The target is a DUF1311 domain-containing protein from Pseudomonas.

Target sequence: MKSVIAGSMLALSSQAMAGSECGQFISDVDIIECVTQESERADARLDDTFQSLLDELESQGQNNPHALEARELLIRAQNQWAAFRKTDCDAQFALDQGGSVRLPAYQFCMIDHAQQREQQLEGFID

Starting nanobody, numbered sequentially along the chain: QVQLVESGGGLVQAGGSLRLSCAASGYNFDILVAGWFRQAPGKEREGVAAMYWDHDITLYADSVKGRFTISRDKGKNTVYLQMDSLKPEDTATYYCAALVSNGGLHLRRQWGQGTQVTVSS

Here is the predicted structure of the unmutated complex.
């Protein structure tokens, strides 16, 4: 018995392909821009997933008014999640300022949250 | 939509100074990261300076360290680039860029249209 090692978390971290591609740049400013671009892309996928979910719930609402209630609650939940993500990443970045700023920790935090939220939303009506 | 508008470019002799400004405007937005990039004719666009808006952390390309200073005024939603000891090699179109959000939602990269800086020897 072991399993506390949480080996699956290492497998999930390997999907940070954006950081590996951006590691090719020598300049810290260009690295930051590259990861900022990946942050935009991750958020665009989340936005698309969220809008698709809202559209599906709107369609279901024609036969089920509880689907419209769920849609309204998800909009509120998404706004609350966004505020949480920003504050969580601000806190993490403030802690990291005692170390190196060469890695774009802020953008990686924002990307990680967006990817997790995207997966949560994809599972909502499955 | 957030718009970024650069100003302050122009013609200056080597050794001189310029200050670029980039004003962000729009409805209900936060600036998360802001920066300056430049592109000379026939060259790839390159990063010059960047900063994290709420944390006042700055980064610079090696070629401009000690000569350029990025700063911001939160009240005006404006990022600046003070360029001192200018060299002919600094001649380029300078672009402002920012990562913005709406309350943490809809992260978007915004770019200005650019301002020309020409340094004559």
């Amino acid at each position: 018995m072991k399993s506390v090692i949480a080996g699956s978390m290492l497998a999930l971290s390997s999907q940070a392909m954006a950081g590996s591609e951006c590691g090719q740049f020598i300049s810290d400013v260009d690295i930051i821009e590259c990861v900022t671009q990946e942050s935009e892309r991750a958020d665009a996928r989340l936005d698309d997933t969220f809008q698709s979910l809202l559209d599906e719930l709107e369609s279901q609402g024609q036969n089920n008014p509880h689907a419209l209630e769920a849609r309204e609650l998800l909009i509120r939940a998404q706004n609350q999640w966004a505020a949480f993500r920003k504050t969580d990443c601000d806190a993490q970045f403030a802690l990291d300022q005692g170390g190196s700023v060469r890695l774009p920790a802020y953008q990686f935090c924002m990307i990680d949250h967006a990817q997790q939220r995207e997966q949560q939303l994809e599972g909502f009506i499955d | 939509q957030v718009q970024l508008v650069e100003s302050g470019g122009g013609l200056v002799q080597a050794g001189g100074s310029l200050r670029l400004s980039c004003a962000a405007s729009g409805y209900n937005f936060d600036i998360l990261v802001a920066g300056w990039f430049r592109q000379a004719p026939g060259k790839e666009r390159e990063g010059v300076a960047a900063m994290y808006w709420d944390h006042d952390i700055t980064l610079y390309a090696d070629s401009v360290k000690g000569r350029f200073t990025i700063s911001r005024d939160k009240g005006k939603n404006t990022v600046y680039l003070q360029m001192d000891s200018l060299k002919p090699e600094d001649t380029a179109t300078y672009y402002c860029a920012a990562l913005v959000s709406n309350g943490g939602l809809h992260l978007r990269r915004q770019w200005g249209q650019g301002t020309q800086v020409t340094v004559s020897s």

All structures and binding outcomes here are computed rather than measured.

Does a variant with G to P at position 104 and R to V at position 109, both in CDR3, gain or lose affinity?

Result: It loses predicted affinity heavily. The model cannot place it reliably, so its contacts are unknown. Originally, binder G104 makes a backbone hydrogen bond to target R85, and binder R109 forms salt bridges with target E33 and E40. Either replacement could be responsible.

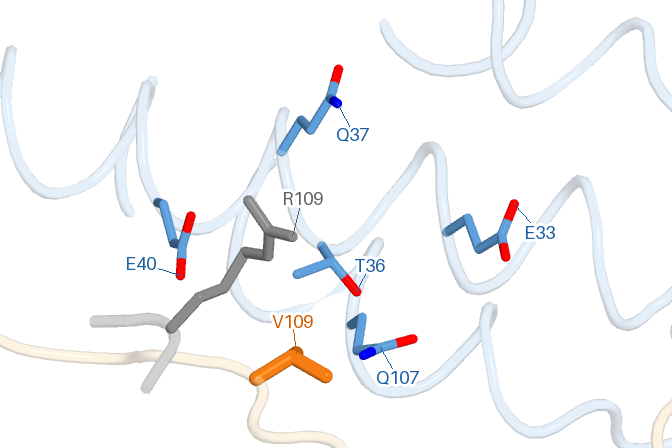
R to V at binder position 109 near target E33, T36, Q37 and E40, with the old side chain gray, the new one orange and target residues blue. Dashes in these pictures mark polar contacts in a single prediction; only those that persist from model to model count as bonds in the text.

Would dropping the CDR2 variant with I to V at position 57 and L to V at position 59 mean missing a better binder?

Result: Yes, it is predicted to bind better and becomes the best design so far. Binder V57 still rests against target F93 and Q97. Binder V59 keeps target D28 and I32 and adds V29 and L103. Shorter hydrophobic side chains may let CDR2 settle more snugly, though neither replacement is tested alone.

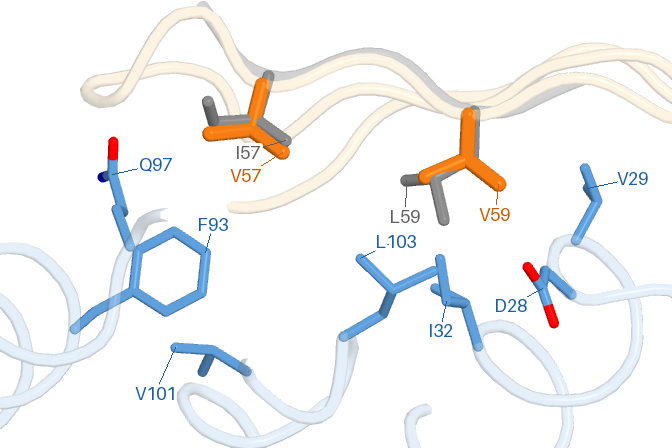
I to V at position 57 and L to V at position 59, near target D28, V29, I32, F93, Q97 and L103.

With V to D at position 33 in CDR1 and L to F at position 105 in CDR3, does the nanobody hold on as well?

Result: No, predicted binding is far weaker. Binder V33 had grazed target I32 and Q107, while binder L105 lay against target W81 and A82. A charge beside I32 could be costly, but no dependable model of the complex emerges to show it.

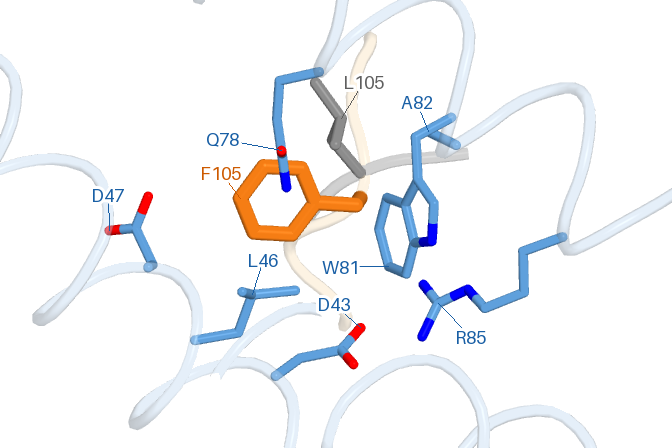
L to F at position 105, near target Q78, W81 and A82.

Is affinity gained or lost with H to Y at position 55 in CDR2 and R to E at position 109?

Result: Much of it is predicted to be lost. The variant's placement is uncertain. It gives up binder H55, which hydrogen-bonds to target D90 and Q97, and it puts a negative charge where arginine paired with target E33 and E40. Repulsion is a plausible contributor.

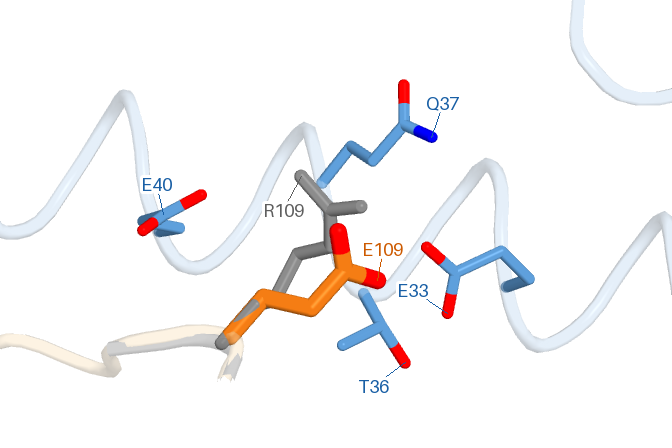
R to E at position 109, laid onto the earlier design's pose, near target E33 and E40.

Would we miss a better binder by discarding L to G at position 32 with V to W at position 33, both in CDR1?

Result: No, computed binding declines sharply. Binder W33 reaches target I32, E33 and T36, hydrogen-bonding to T36. However, binder G32 only brushes target Y106, where leucine pressed against both K86 and Y106. Binder Y52, V59 and L105 also lose contacts, suggesting that the new arrangement disturbs the wider fit.

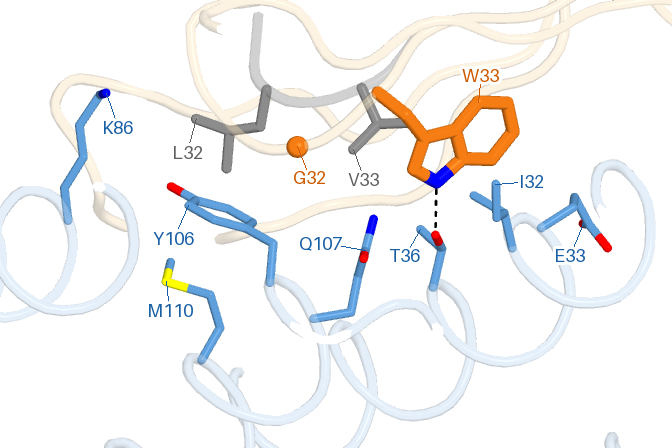
L to G at position 32 and V to W at position 33, near target I32, E33, T36, K86 and Y106.

Does a variant with V to I at position 57 and L to W at position 105 grip the target as well as the best design so far?

Result: No, it is expected to hold on less well. Binder I57 trades target Q97 for L103, and binder W105 spreads beyond target W81 and A82 to L46, D47, Q78 and R85. Meanwhile, framework F37 and G47 lose their contacts with target V29 and D30. The large ring may gain locally while shifting the binder elsewhere.

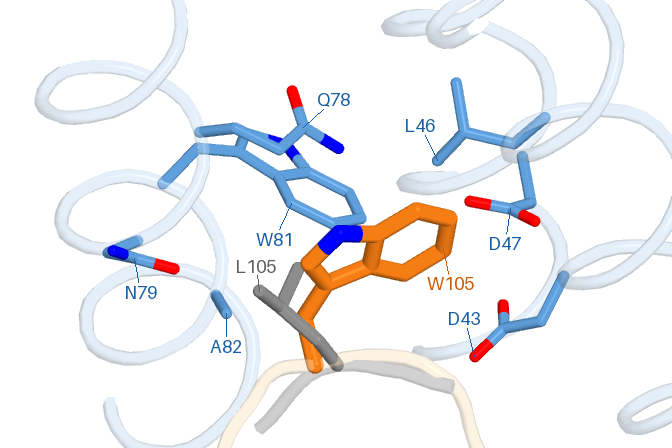
L to W at position 105, near target L46, D47, Q78, W81 and A82.

Do H to L at position 55 and V to L at position 59 raise or lower affinity?

Result: They greatly lower predicted affinity. Binder L55 touches target F93 and A94, but its side chain cannot make histidine's hydrogen bonds to D90 and Q97. Binder L59 loses target D28 and V29. Both losses may contribute.

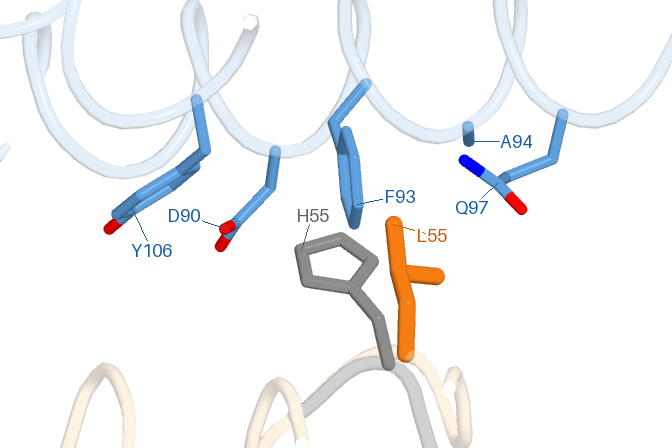
H to L at position 55, near target D90, F93, A94 and Q97.

Would leaving out R to F at position 109 mean overlooking a better binder?

Result: Yes, modelled binding improves, and this becomes the best design so far. Binder F109 gives up both salt bridges, lies along target E33, T36 and Q37, and keeps the backbone hydrogen bond to E40. Framework R45 now pairs with target E33, and binder A50 meets target I32. Position 109 apparently needs no positive charge, even on this acidic helix.

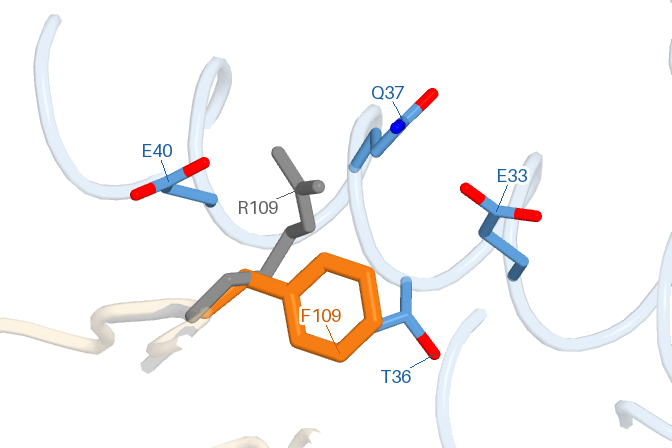
R to F at position 109, near target E33, T36, Q37 and E40.

Does the nanobody hold on as well with L to F at position 32 and R to H at position 108 in CDR3?

Result: No, its predicted hold is far weaker. Binder L32 had fitted against target K86 and Y106, and binder R108 had formed a salt bridge with target E40. A bulkier ring or a lost charge could matter, but the modelled complex is too uncertain to tell.

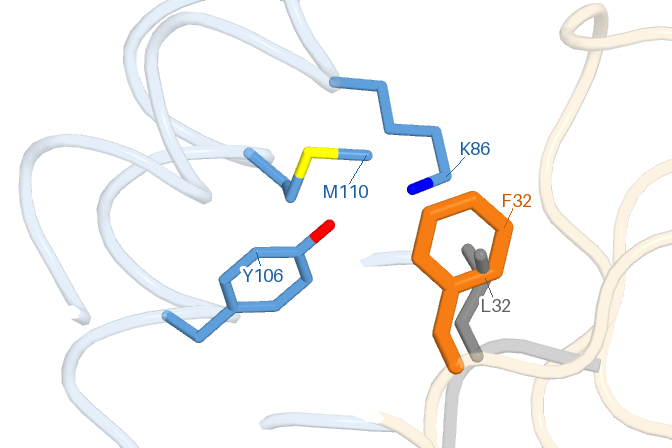
L to F at position 32, near target K86, Y106 and M110.

What happens to affinity with L to I at position 32 and L to P at position 105?

Result: It falls steeply in the prediction. No trustworthy binding arrangement appears. The leucines had contacted target K86 and Y106 from position 32, and target Q78, W81 and A82 from position 105. Isoleucine branches closer to the backbone and proline restricts the loop, so either could spoil the fit.

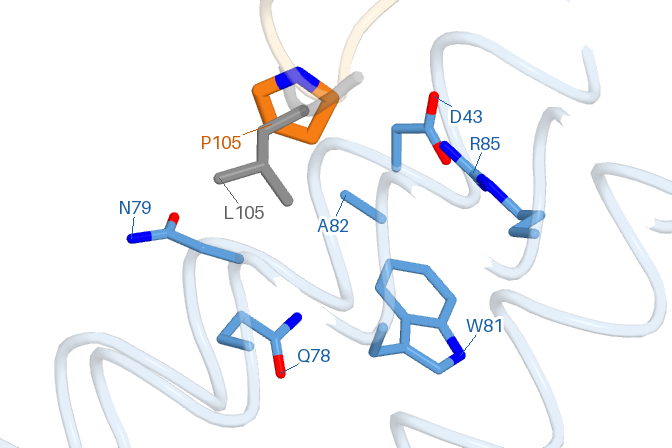
L to P at position 105, near target Q78, W81 and A82.

Would setting aside F to N at position 109 cost us a better binder?

Result: No, it is predicted to bind about the same, and F109 stays. Binder N109 hydrogen-bonds to target E33, touches T36 and E40, and keeps the backbone bond to E40. The contacts gained by binder R45 and A50 disappear. The new polar bond may compensate, and an aromatic ring seems optional here.

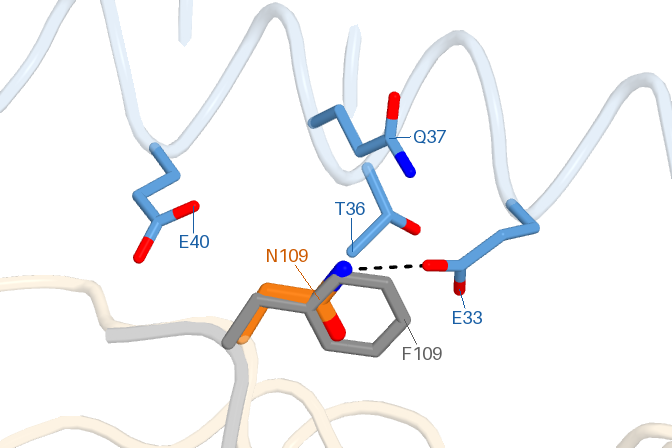
F to N at position 109, near target E33, T36, Q37 and E40.

Does the variant with H to P at position 55 still hold the target as well?

Result: No, computed binding is much poorer. Binder P55 contacts target F93 and Q97 but loses the hydrogen bond to D90, and neighboring binder D54 loses its salt bridge with target K86. This single replacement suggests that histidine's polar bond, the loop shape it allows, or both are important.

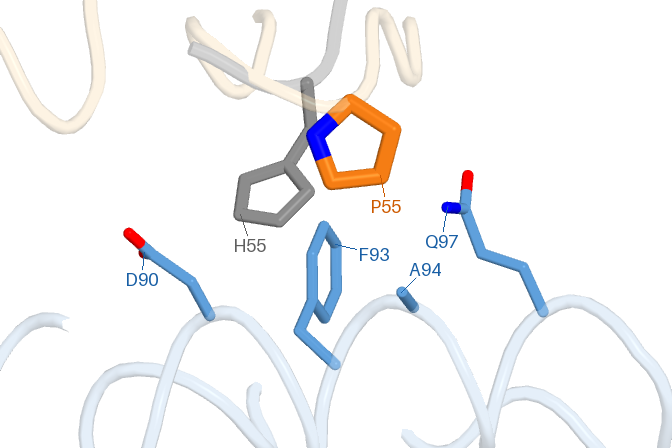
H to P at position 55, near target D90, F93 and Q97.

Does CDR3 with G to N at position 103 and H to G at position 106 bring a gain or a loss of affinity?

Result: It brings a predicted gain, and both replacements join the best design so far. Where glycine merely skimmed target A82, binder N103 sits against A83 and bonds with it backbone to backbone. Binder G106 loses the hydrogen bond to target D47 but keeps the backbone bond to D43. Binder D30 gains a salt bridge with target K86, and binder L107 reaches target S39. The pair may seat the loop better, though their shares cannot be separated.

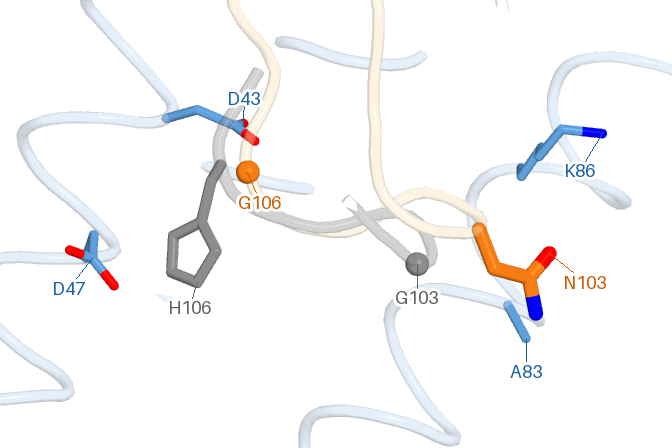
G to N at position 103 and H to G at position 106, near target D43, D47, A83 and K86.

Would we pass over a better binder by dropping G to D at position 104 with F to V at position 109?

Result: No, predicted binding drops a long way. Binder D104 makes no lasting contact, so glycine's bond to target R85 is gone. So are the links from binder N103 to target A83 and the salt bridge from binder D30 to target K86. Binder V109 keeps target T36 and E40 but loses E33 and Q37. The loop may need glycine's flexibility, although valine could share the blame.

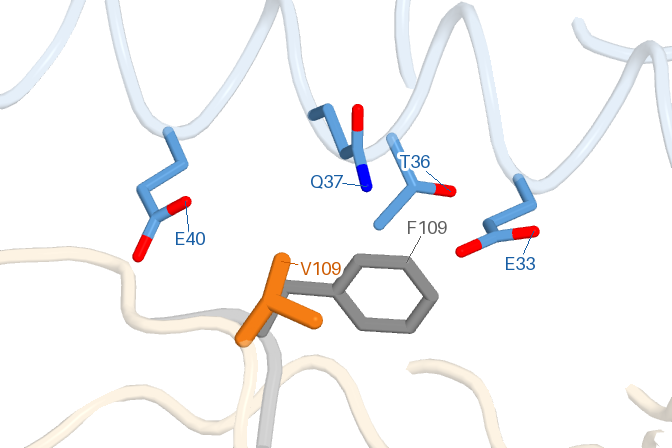
F to V at position 109, near target E33, T36, Q37 and E40.

With T to L at position 58 in CDR2, does the nanobody hold on as well as before?

Result: Yes, about as well in the model, and T58 stays. Neither side chain makes persistent contact with the target, which probably explains the tolerance. Binder V59 picks up target L103 without a clear benefit.

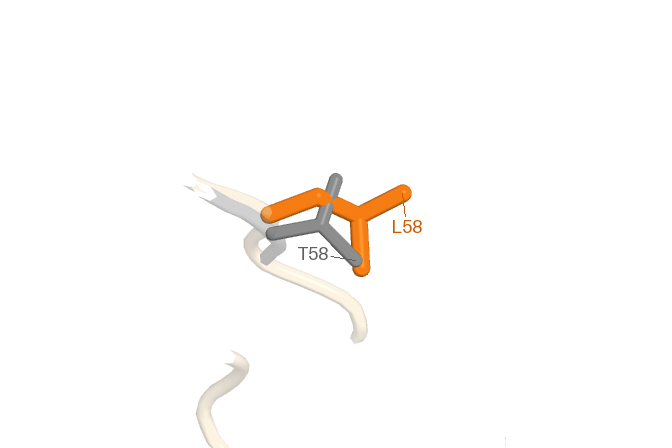
T to L at position 58, with no target residue close enough to be drawn.

Does a variant with G to S at position 104 and L to F at position 105 gain or lose affinity?

Result: It loses predicted affinity. Binder S104 no longer bonds to target R85, and binder F105 moves from target A82 to D47, F50 and Q78. Binder N103 again leaves target A83, and binder D30 loses its salt bridge with target K86. The similar losses with aspartate at 104 suggest that glycine helps keep this loop in place.

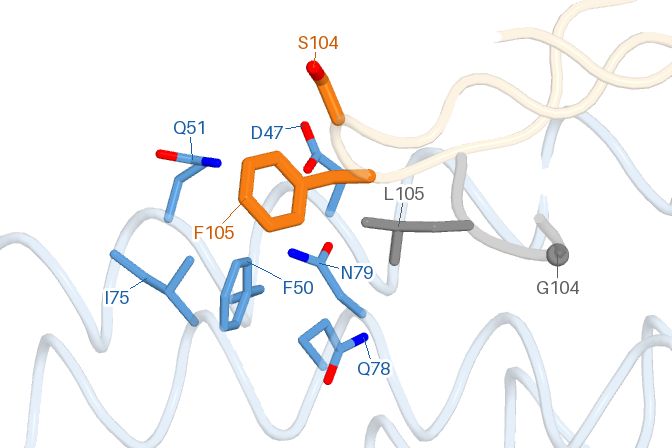
G to S at position 104 and L to F at position 105, with the old binder laid onto the new pose, near target D47, F50 and Q78.

The best design overall carries V57, V59, N103, G106 and F109. It is predicted to bind far better than the starting nanobody, with a confidently modelled interface.

Final sequence: QVQLVESGGGLVQAGGSLRLSCAASGYNFDILVAGWFRQAPGKEREGVAAMYWDHDVTVYADSVKGRFTISRDKGKNTVYLQMDSLKPEDTATYYCAALVSNNGLGLRFQWGQGTQVTVSS

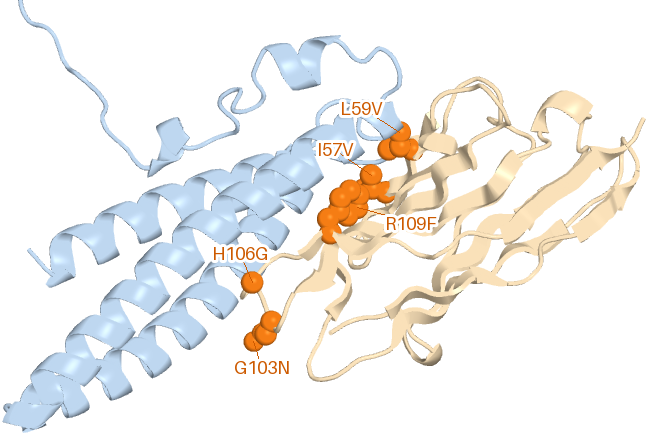
The whole final complex, with the target pale blue, the binder pale orange and side chains that differ from the start as orange spheres.

Against this largely helical site, the predictions favor histidine at binder position 55, bonding to target D90 and resting on F93. They favor small hydrophobic residues at 57 and 59, facing target F93 and D28, V29 and I32 respectively, and leucine at 32 against target K86 and Y106. Binder Y52, F37, L107 and W111 supply further packing, and binder D30, D54 and R45 supply salt bridges, though none of these is varied.

In CDR3, the predictions favor backbone hydrogen bonds from N103, G104, G106 and L107 to target A83, R85 and D43, with leucine at 105 beside target A82. Position 109 does well with uncharged phenylalanine or asparagine, both keeping the backbone bond to target E40.

The clearest thing to avoid is proline at 55. Other replacements of H55, any tested replacement of L32, V33, G104 or L105, and glutamate or valine at 109 also accompany weaker predicted binding, but only in pairs, so their individual costs remain uncertain.